Student: A loop proline, surrounded by binder side chains, stands out in this site on Semaphorin-5B-like from Salmoninae.

The target sequence is: MPALSPWMSGFSLPGVKDFSQLTLDLTRNQLIVGARNHLFRLSLSNASLLQAVEWGPDEDTKRSCQSKGKTEDECQNYIRVLLITGRRIFTCGTNAFTPVCTTRQSH

The starting 68-residue minibinder is: EDVEIYFPKKFRKIVFKFFKEIDKLPERFLKEAKSSGGPKEKLRKFQAKLFKLQKKLLKAVEKYRRKQ

Structure prediction before any mutation:
């Protein structure tokens, strides 16, 4: 996601690539970050990592994606939607061309 | 509990259309930042458009889920 890369250039986690979406949870003073196959929740107070959620395609979904001639990078889950709705977070990702949305608890 | 919602092929096109529009917003913001108005006002308009598109997708997904 080149459009969001400058916004996240100062933030890095081992093994995590392609930060693609970001939103604020001001009620909890937290930052929610979407990245390749991951969601992160950070404290705005000290930028500490509070939660990491793996959210990538399962193996069957990846195999189906690759069998259609897509590259390994294309067969991943890139976060496109992060919307705070009260105590829930509406999230959507590409999921190897099988798009998926969830409603998650903000905690 | 997290409830994952998957879509049939015809609805996937609608979802990816929203994703494409969301992906266009940063480029449009940069292009419009060269025009009139201050950077803060352009940023507010960008954030409002992003929020509106995400809300539209949420409503479409909720409507789809109710039919299931």
């Amino acid at each position: 996601m080149p459009a969001l890369s400058p916004w996240m250039s100062g933030f890095s986690l081992p093994g995590v690539k392609d930060f693609s979406q970001l939103t604020l949870d001001l009620t909890r003073n937290q930052l929610i970050v979407g990245a390749r196959n991951h969601l992160f929740r950070l404290s705005l107070s000290n930028a500490s990592l509070l939660q990491a959620v793996e959210w990538g395609p399962d193996e069957d979904t990846k195999r189906s994606c690759q069998s259609k001639g897509k590259t390994e990078d294309e067969c991943q889950n890139y976060i496109r939607v992060l919307l705070i709705t009260g105590r829930r977070i509406f999230t959507c990702g590409t999921n190897a061309f099988t798009p998926v949305c969830t409603t998650r608890q903000s905690h | 509990e997290d409830v994952e919602i998957y879509f049939p092929k015809k609805f996937r096109k609608i979802v990816f259309k929203f994703f494409k529009e969301i992906d266009k917003l940063p480029e449009r913001f940069l292009k419009e930042a060269k025009s009139s108005g201050g950077p803060k006002e352009k940023l507010r308009k960008f954030q409002a458009k992003l929020f509106k598109l995400q809300k539209k997708l949420l409503k479409a997904v909720e409507k789809y889920r109710r039919k299931q």

How do they meet?

Tutor: Every structure and binding outcome here comes from computation, with nothing measured. That proline is the target's P99, touched by the binder's F7, R12, V15, F16 and F19. The binder's N-terminal loop runs along the target strand containing C101, its first helix reaches the target's R80, and its second helix covers the target's L83 and F90. Each candidate is built on the best design so far, the incumbent, and compared with it.

Student: What does E1S do, at the tip of the binder's loop?

Tutor: It is predicted to boost binding, and is carried forward. The glutamate only grazes the target's R88 and T103, and the serine makes no lasting contact, so the contacts don't explain the gain.

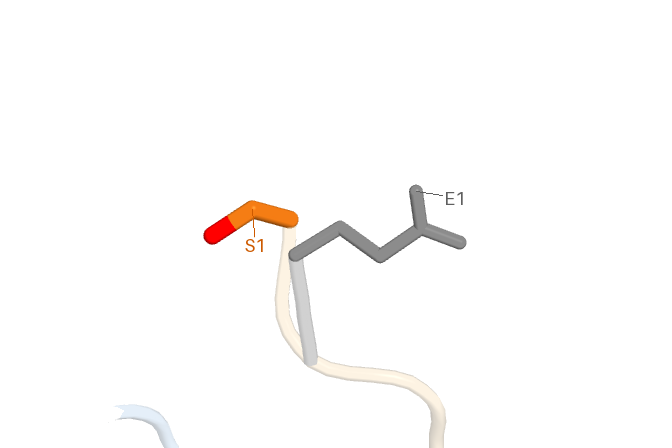
E1S, with the old side chain gray and the new one orange; target residues, blue in close-ups, are too distant to appear here. Throughout, dashed lines are the polar contacts of just the one model drawn; the text goes by what most predictions agree on, which may be fewer bonds.

Student: And F16W in the first helix, with K56S in the second?

Tutor: The pair is predicted to be beneficial, and both join the incumbent. Tryptophan rests against the target's T94, F97 and P99, as phenylalanine does, while neither residue at binder position 56 holds a contact. The larger ring may cover that target loop more fully, but neither substitution is tested alone.

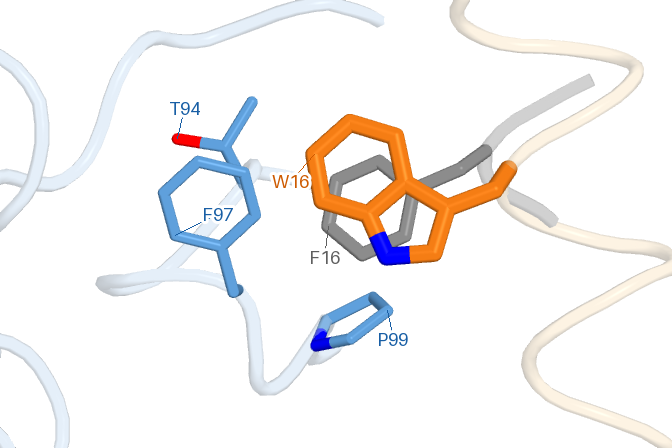
F16W beside the target's T94, F97 and P99.

Student: What about I5F in the loop?

Tutor: That is predicted to diminish binding sharply, so isoleucine stays. Both residues form a backbone hydrogen bond with the target's C101, and phenylalanine adds contact with C101 and T102. Those additions don't account for the loss, though a rigid ring might be awkward to fit where two backbones lie so close.

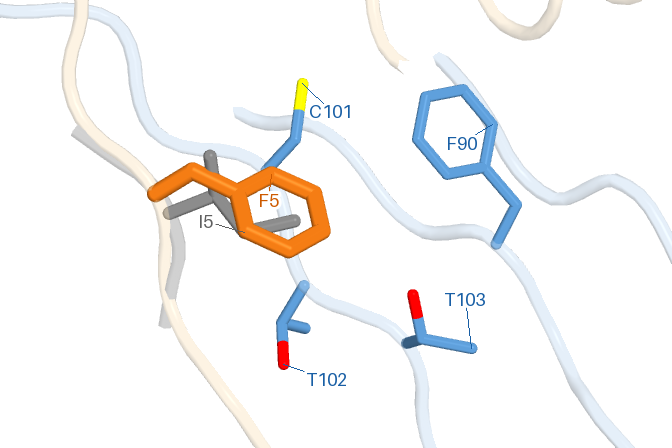
I5F with the target's F90, C101, T102 and T103.

Student: How does E4I in the loop fare with R12K in the first helix?

Tutor: The predicted effect is neutral, and neither is kept. Isoleucine cannot make glutamate's hydrogen bond to the target's W55, and also leaves V100 while staying against T102. Lysine retains the target's P99 and adds a hydrogen bond to the backbone of F97, and the binder's V3 gains a backbone bond with the target's T103. Gains and losses may cancel.

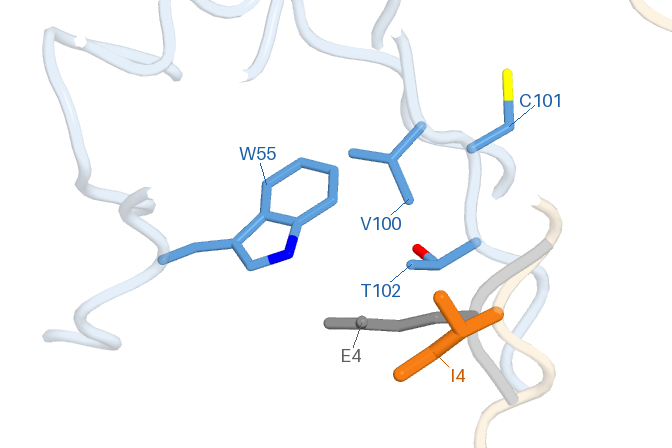
E4I with the target's W55, V100, C101 and T102.

Student: Suppose the first helix takes P26R and the second L58W.

Tutor: This candidate is predicted to boost binding and becomes the incumbent. Tryptophan keeps leucine's contacts with the target's L83 and F90 and extends to T85. Arginine reaches the target's M8, where proline has no steady partner, although it brings a positive charge near the target's R80. The binder's Y6 also settles against the target's T98. Broader nonpolar coverage could help, as could removing a proline from a helix; their shares can't be separated.

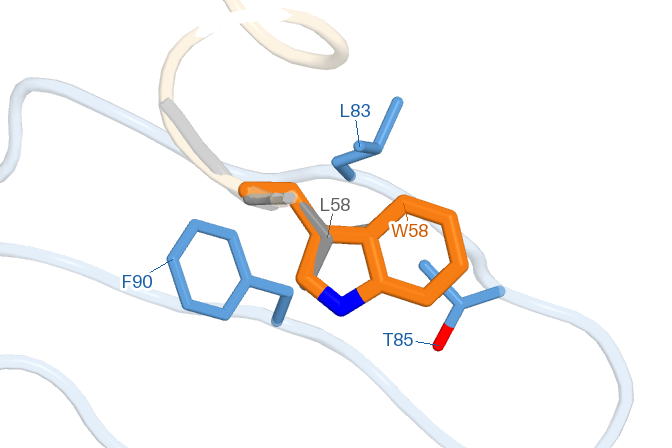
L58W beside the target's L83, T85 and F90.

Student: What follows from F7P in the loop and Q54E in the second helix?

Tutor: Together they are predicted to be deleterious, and are dropped. The binder's F7 lies against the target's P99 and C101, whereas proline only skims P99. Glutamate preserves glutamine's contacts with the target's V81, L82 and L83. That suggests the missing ring is the cost, even with a new backbone bond between binder V3 and target T103.

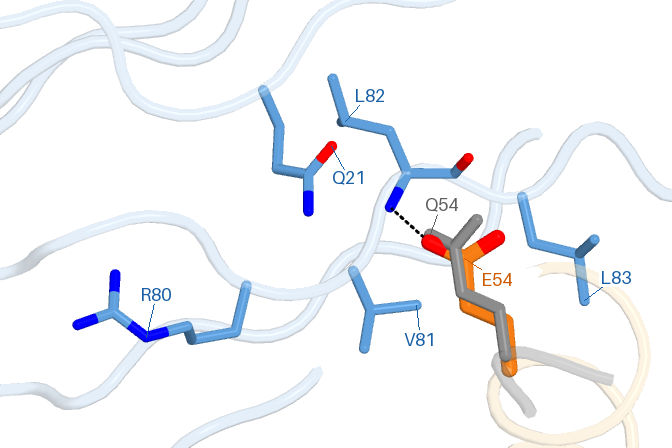
Q54E among the target's Q21, R80, V81, L82 and L83.

Student: And V3Y in the loop, with K55R in the second helix?

Tutor: Predicted binding is about the same, so the incumbent stands. Tyrosine turns valine's glancing contacts into firmer ones with the target's T102 and T103, including backbone hydrogen bonding to T103. Arginine, like lysine, just brushes the target's L83. Binder D2 gains a salt bridge with target R88, and binder I5 leans on target C101, but binder E4 loses its bond to target W55. Extra contacts need not add up to an advantage.

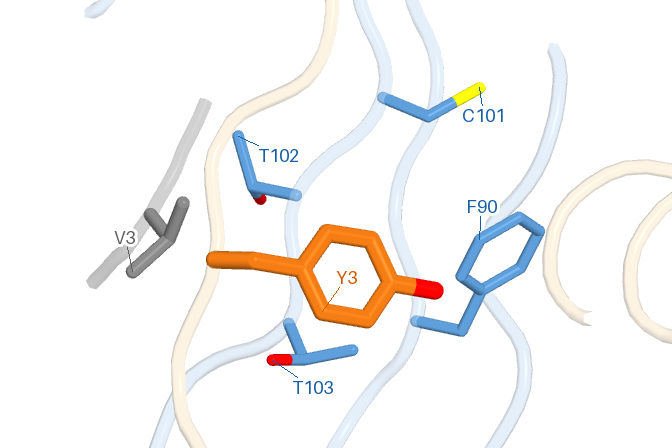
V3Y with the target's F90, C101, T102 and T103.

Student: What of F7L in the loop plus R26Q in the first helix?

Tutor: They are predicted to diminish binding and are set aside. Leucine keeps the target's P99 but trades C101 for V100. Glutamine gives up the target's M8, removes the like charge near R80, and hydrogen-bonds to Q21 and the backbone of S20. The binder's loop also readjusts: V3 and I5 gain contacts, while E4 loses target W55 and Y6 loses target T98 and V100. Either substitution could be responsible.

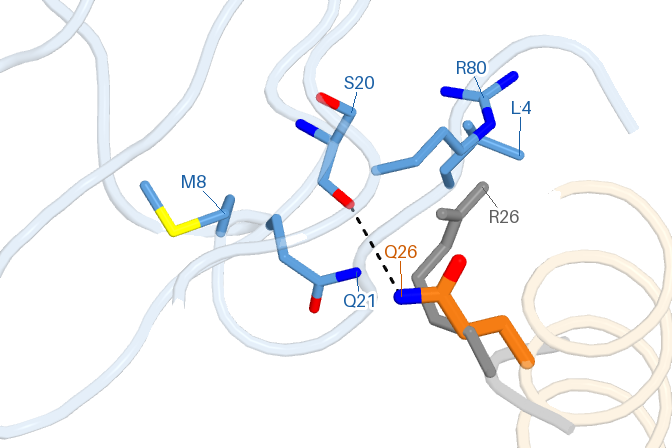
R26Q with the target's L4, M8, S20, Q21 and R80.

Student: And if F7L comes with E62N in the second helix?

Tutor: This too is predicted to be deleterious, and the incumbent remains. Asparagine loses only a faint contact with the target's T103. Leucine again exchanges the target's C101 for V100, with the same readjustment of the binder's loop. The repetition points to F7L, though without isolating it: a branched side chain may not support the loop as a flat ring does.

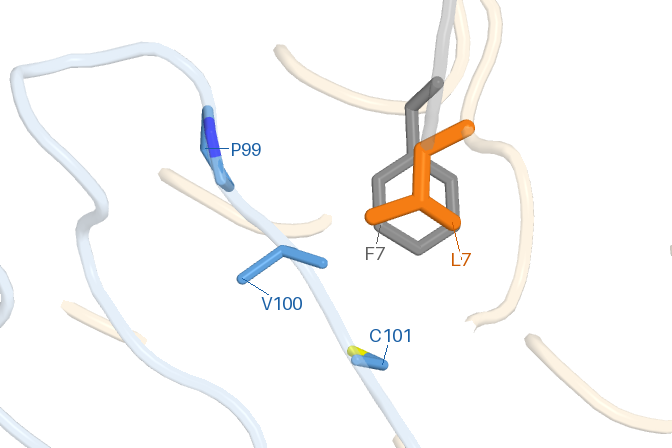
F7L beside the target's P99, V100 and C101.

Student: What does reversing a charge with K34E, in the first helix, do?

Tutor: It is predicted to be neutral and isn't adopted. Neither side chain engages the target steadily, which probably explains why the charge matters so little.

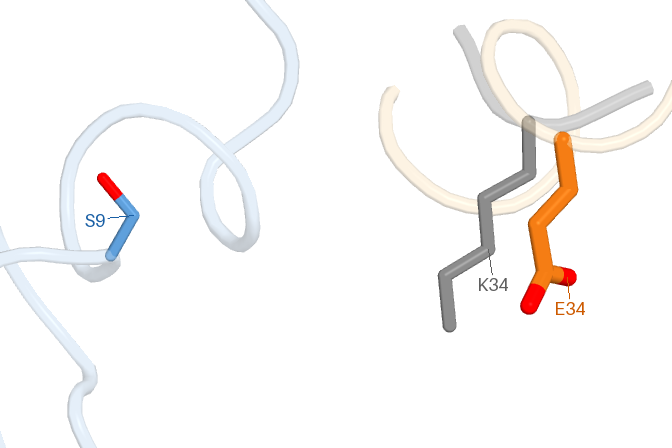
K34E with the target's S9.

Student: How about R12K in the first helix with F51N in the second?

Tutor: Binding is predicted to change little, so neither is retained. Lysine keeps arginine's contact with the target's P99, while asparagine mostly withdraws from the target's L83, which phenylalanine covers. The binder's K55 now meets that leucine and its L43 meets the target's M1, possibly compensating.

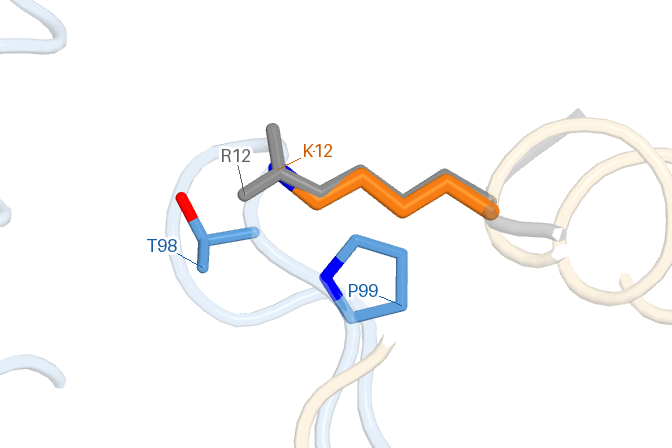
R12K beside the target's T98 and P99.

Student: And K40M in the second helix?

Tutor: The prediction is neutral, and lysine stays. Neither residue has a stable partner on the target, so methionine's nonpolar side chain presumably has nothing there to cover.

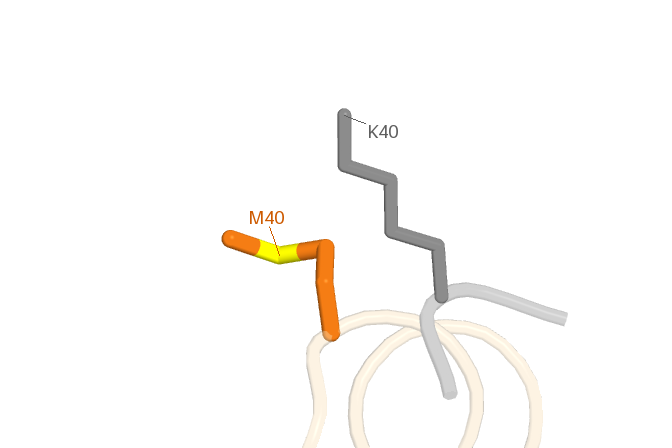
K40M, with no target residue near enough to draw.

Student: What does Q54E do by itself?

Tutor: Alone it is predicted to leave binding about unchanged, and the incumbent keeps glutamine. The two have similar shapes, both lie against the target's V81 and L83, and both hydrogen-bond to the backbone of L82. This strengthens the case that F7P causes the loss when paired with Q54E.

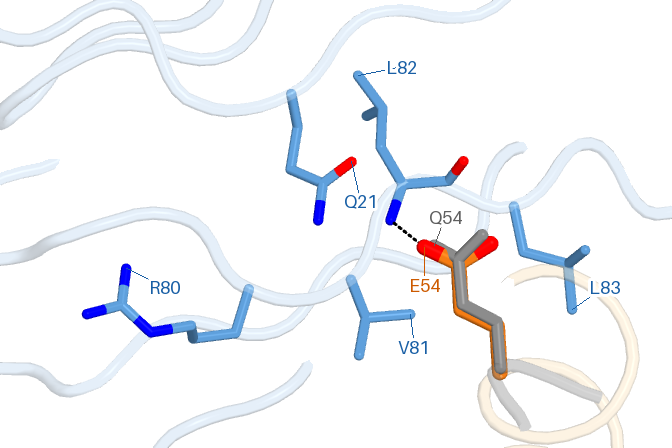
Q54E with the target's Q21, R80, V81, L82 and L83.

Student: What happens with A33W in the first helix and L57W in the second?

Tutor: They are predicted to be strongly deleterious, and are discarded. Binder position 33 has no steady contact either way. The binder's L57 lightly touches the target's V81, F90 and C92; tryptophan there presses on F90, and binder F18 gains contact with target V81. The bulk may crowd the interface or disturb the binder's helices, but the contacts don't settle the cause.

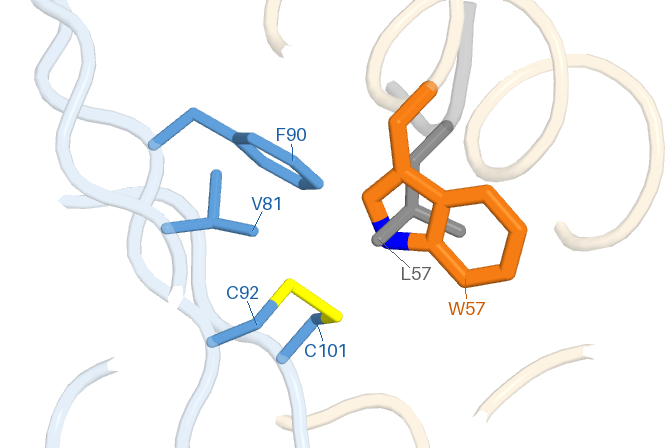
L57W with the target's V81, F90, C92 and C101.

Student: And F7K in the loop, with D23W in the first helix?

Tutor: This candidate is predicted to diminish binding greatly and goes no further. Lysine touches the target's V100 in place of P99 and C101. Tryptophan still lies against the target's R80 but cannot form aspartate's salt bridge. The binder's D2 and V3 find new contacts, yet its E4 loses target W55 and V100, and its I5 loses the backbone bond to target C101. Losing the ring and losing the charge pair may both contribute.

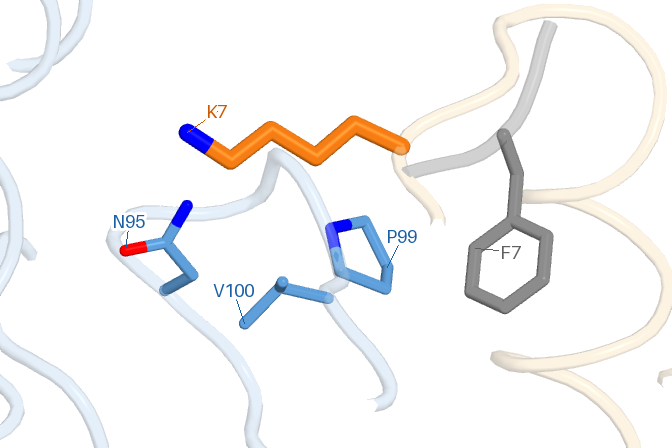
F7K, with the old binder laid onto the new pose, near the target's N95, P99 and V100.

Student: What about E4H in the loop and V61G in the second helix?

Tutor: A large drop in binding is predicted, so the incumbent holds. Histidine loses the bond to the target's W55 and only skims C101 through T103, while glycine gives up valine's contact with the target's F90. The binder shifts: its L57 meets target F90, but its Y6 leaves target T98 and its F7 leaves target P99. Other candidates lose the W55 bond without a net penalty, which casts suspicion on glycine, a poor helix former, without clearing histidine.

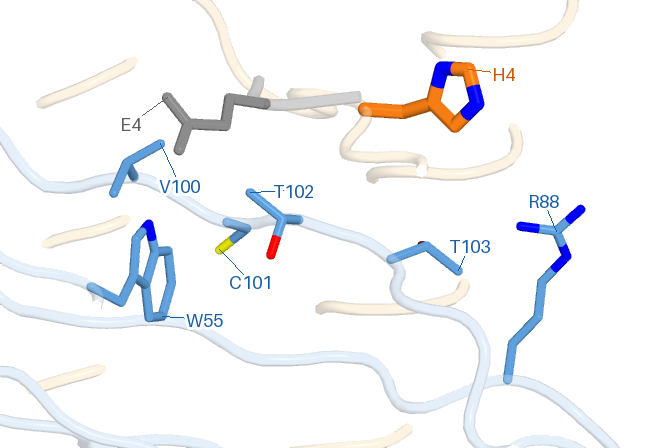
E4H with the target's W55, R88 and V100 through T103.

Student: How do E4D and Y6F, both in the loop, turn out?

Tutor: They are predicted to be neutral and aren't carried forward. The shorter acid keeps the target's W55 and V100 but loses T102. Phenylalanine keeps the target's V100 but loses T98. Retaining an acid and a ring may preserve most of what these positions supply.

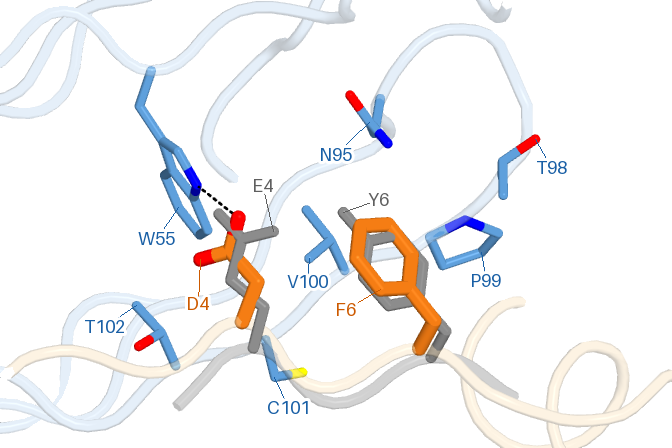
E4D and Y6F near the target's W55, T98, V100 and T102.

Student: Which design comes out best overall?

Tutor: The one carrying E1S, F16W, P26R, K56S and L58W. It is predicted to bind far better than the starting design, and its interface is modelled with confidence.

Its sequence is: SDVEIYFPKKFRKIVWKFFKEIDKLRERFLKEAKSSGGPKEKLRKFQAKLFKLQKSLWKAVEKYRRKQ

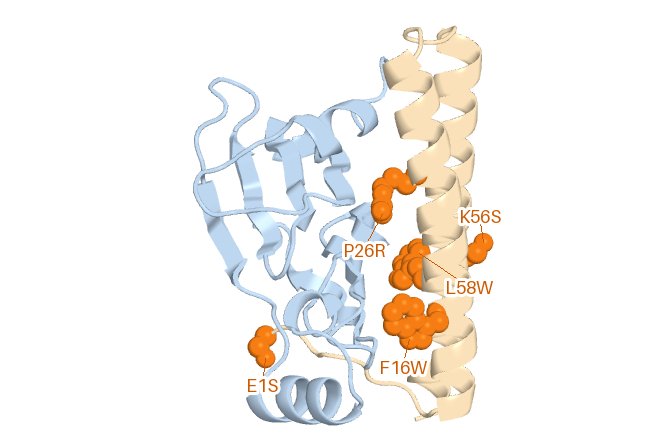
The whole final complex, with the target pale blue, the binder pale orange and side chains that differ from the start as orange spheres.

Student: So what does this target want from a binder?

Tutor: The predictions favor aromatic and nonpolar coverage of two patches. Around the target's P99, that comes from the binder's F7, V15, W16 and F19. Across the target's L83, T85 and F90, it comes from the binder's W58 and V61, with F51 apparently more dispensable. Both tryptophans arrive with other substitutions, so their individual value is an inference.

Polar contacts frame those patches: binder I5 pairs its backbone with target C101, binder D23 offers an acid to target R80, and glutamine or glutamate at binder position 54 bonds to the backbone of target L82. Binder position 12 appears to accept arginine or lysine, and the substitutions at 34 and 40, off the interface, make little difference.

The predictions argue against phenylalanine at binder position 5 and, on evidence from paired substitutions, against removing the ring at 7. With less certainty about the individual cause, they also discourage tryptophan at 23, 33 or 57, histidine at 4 and glycine at 61.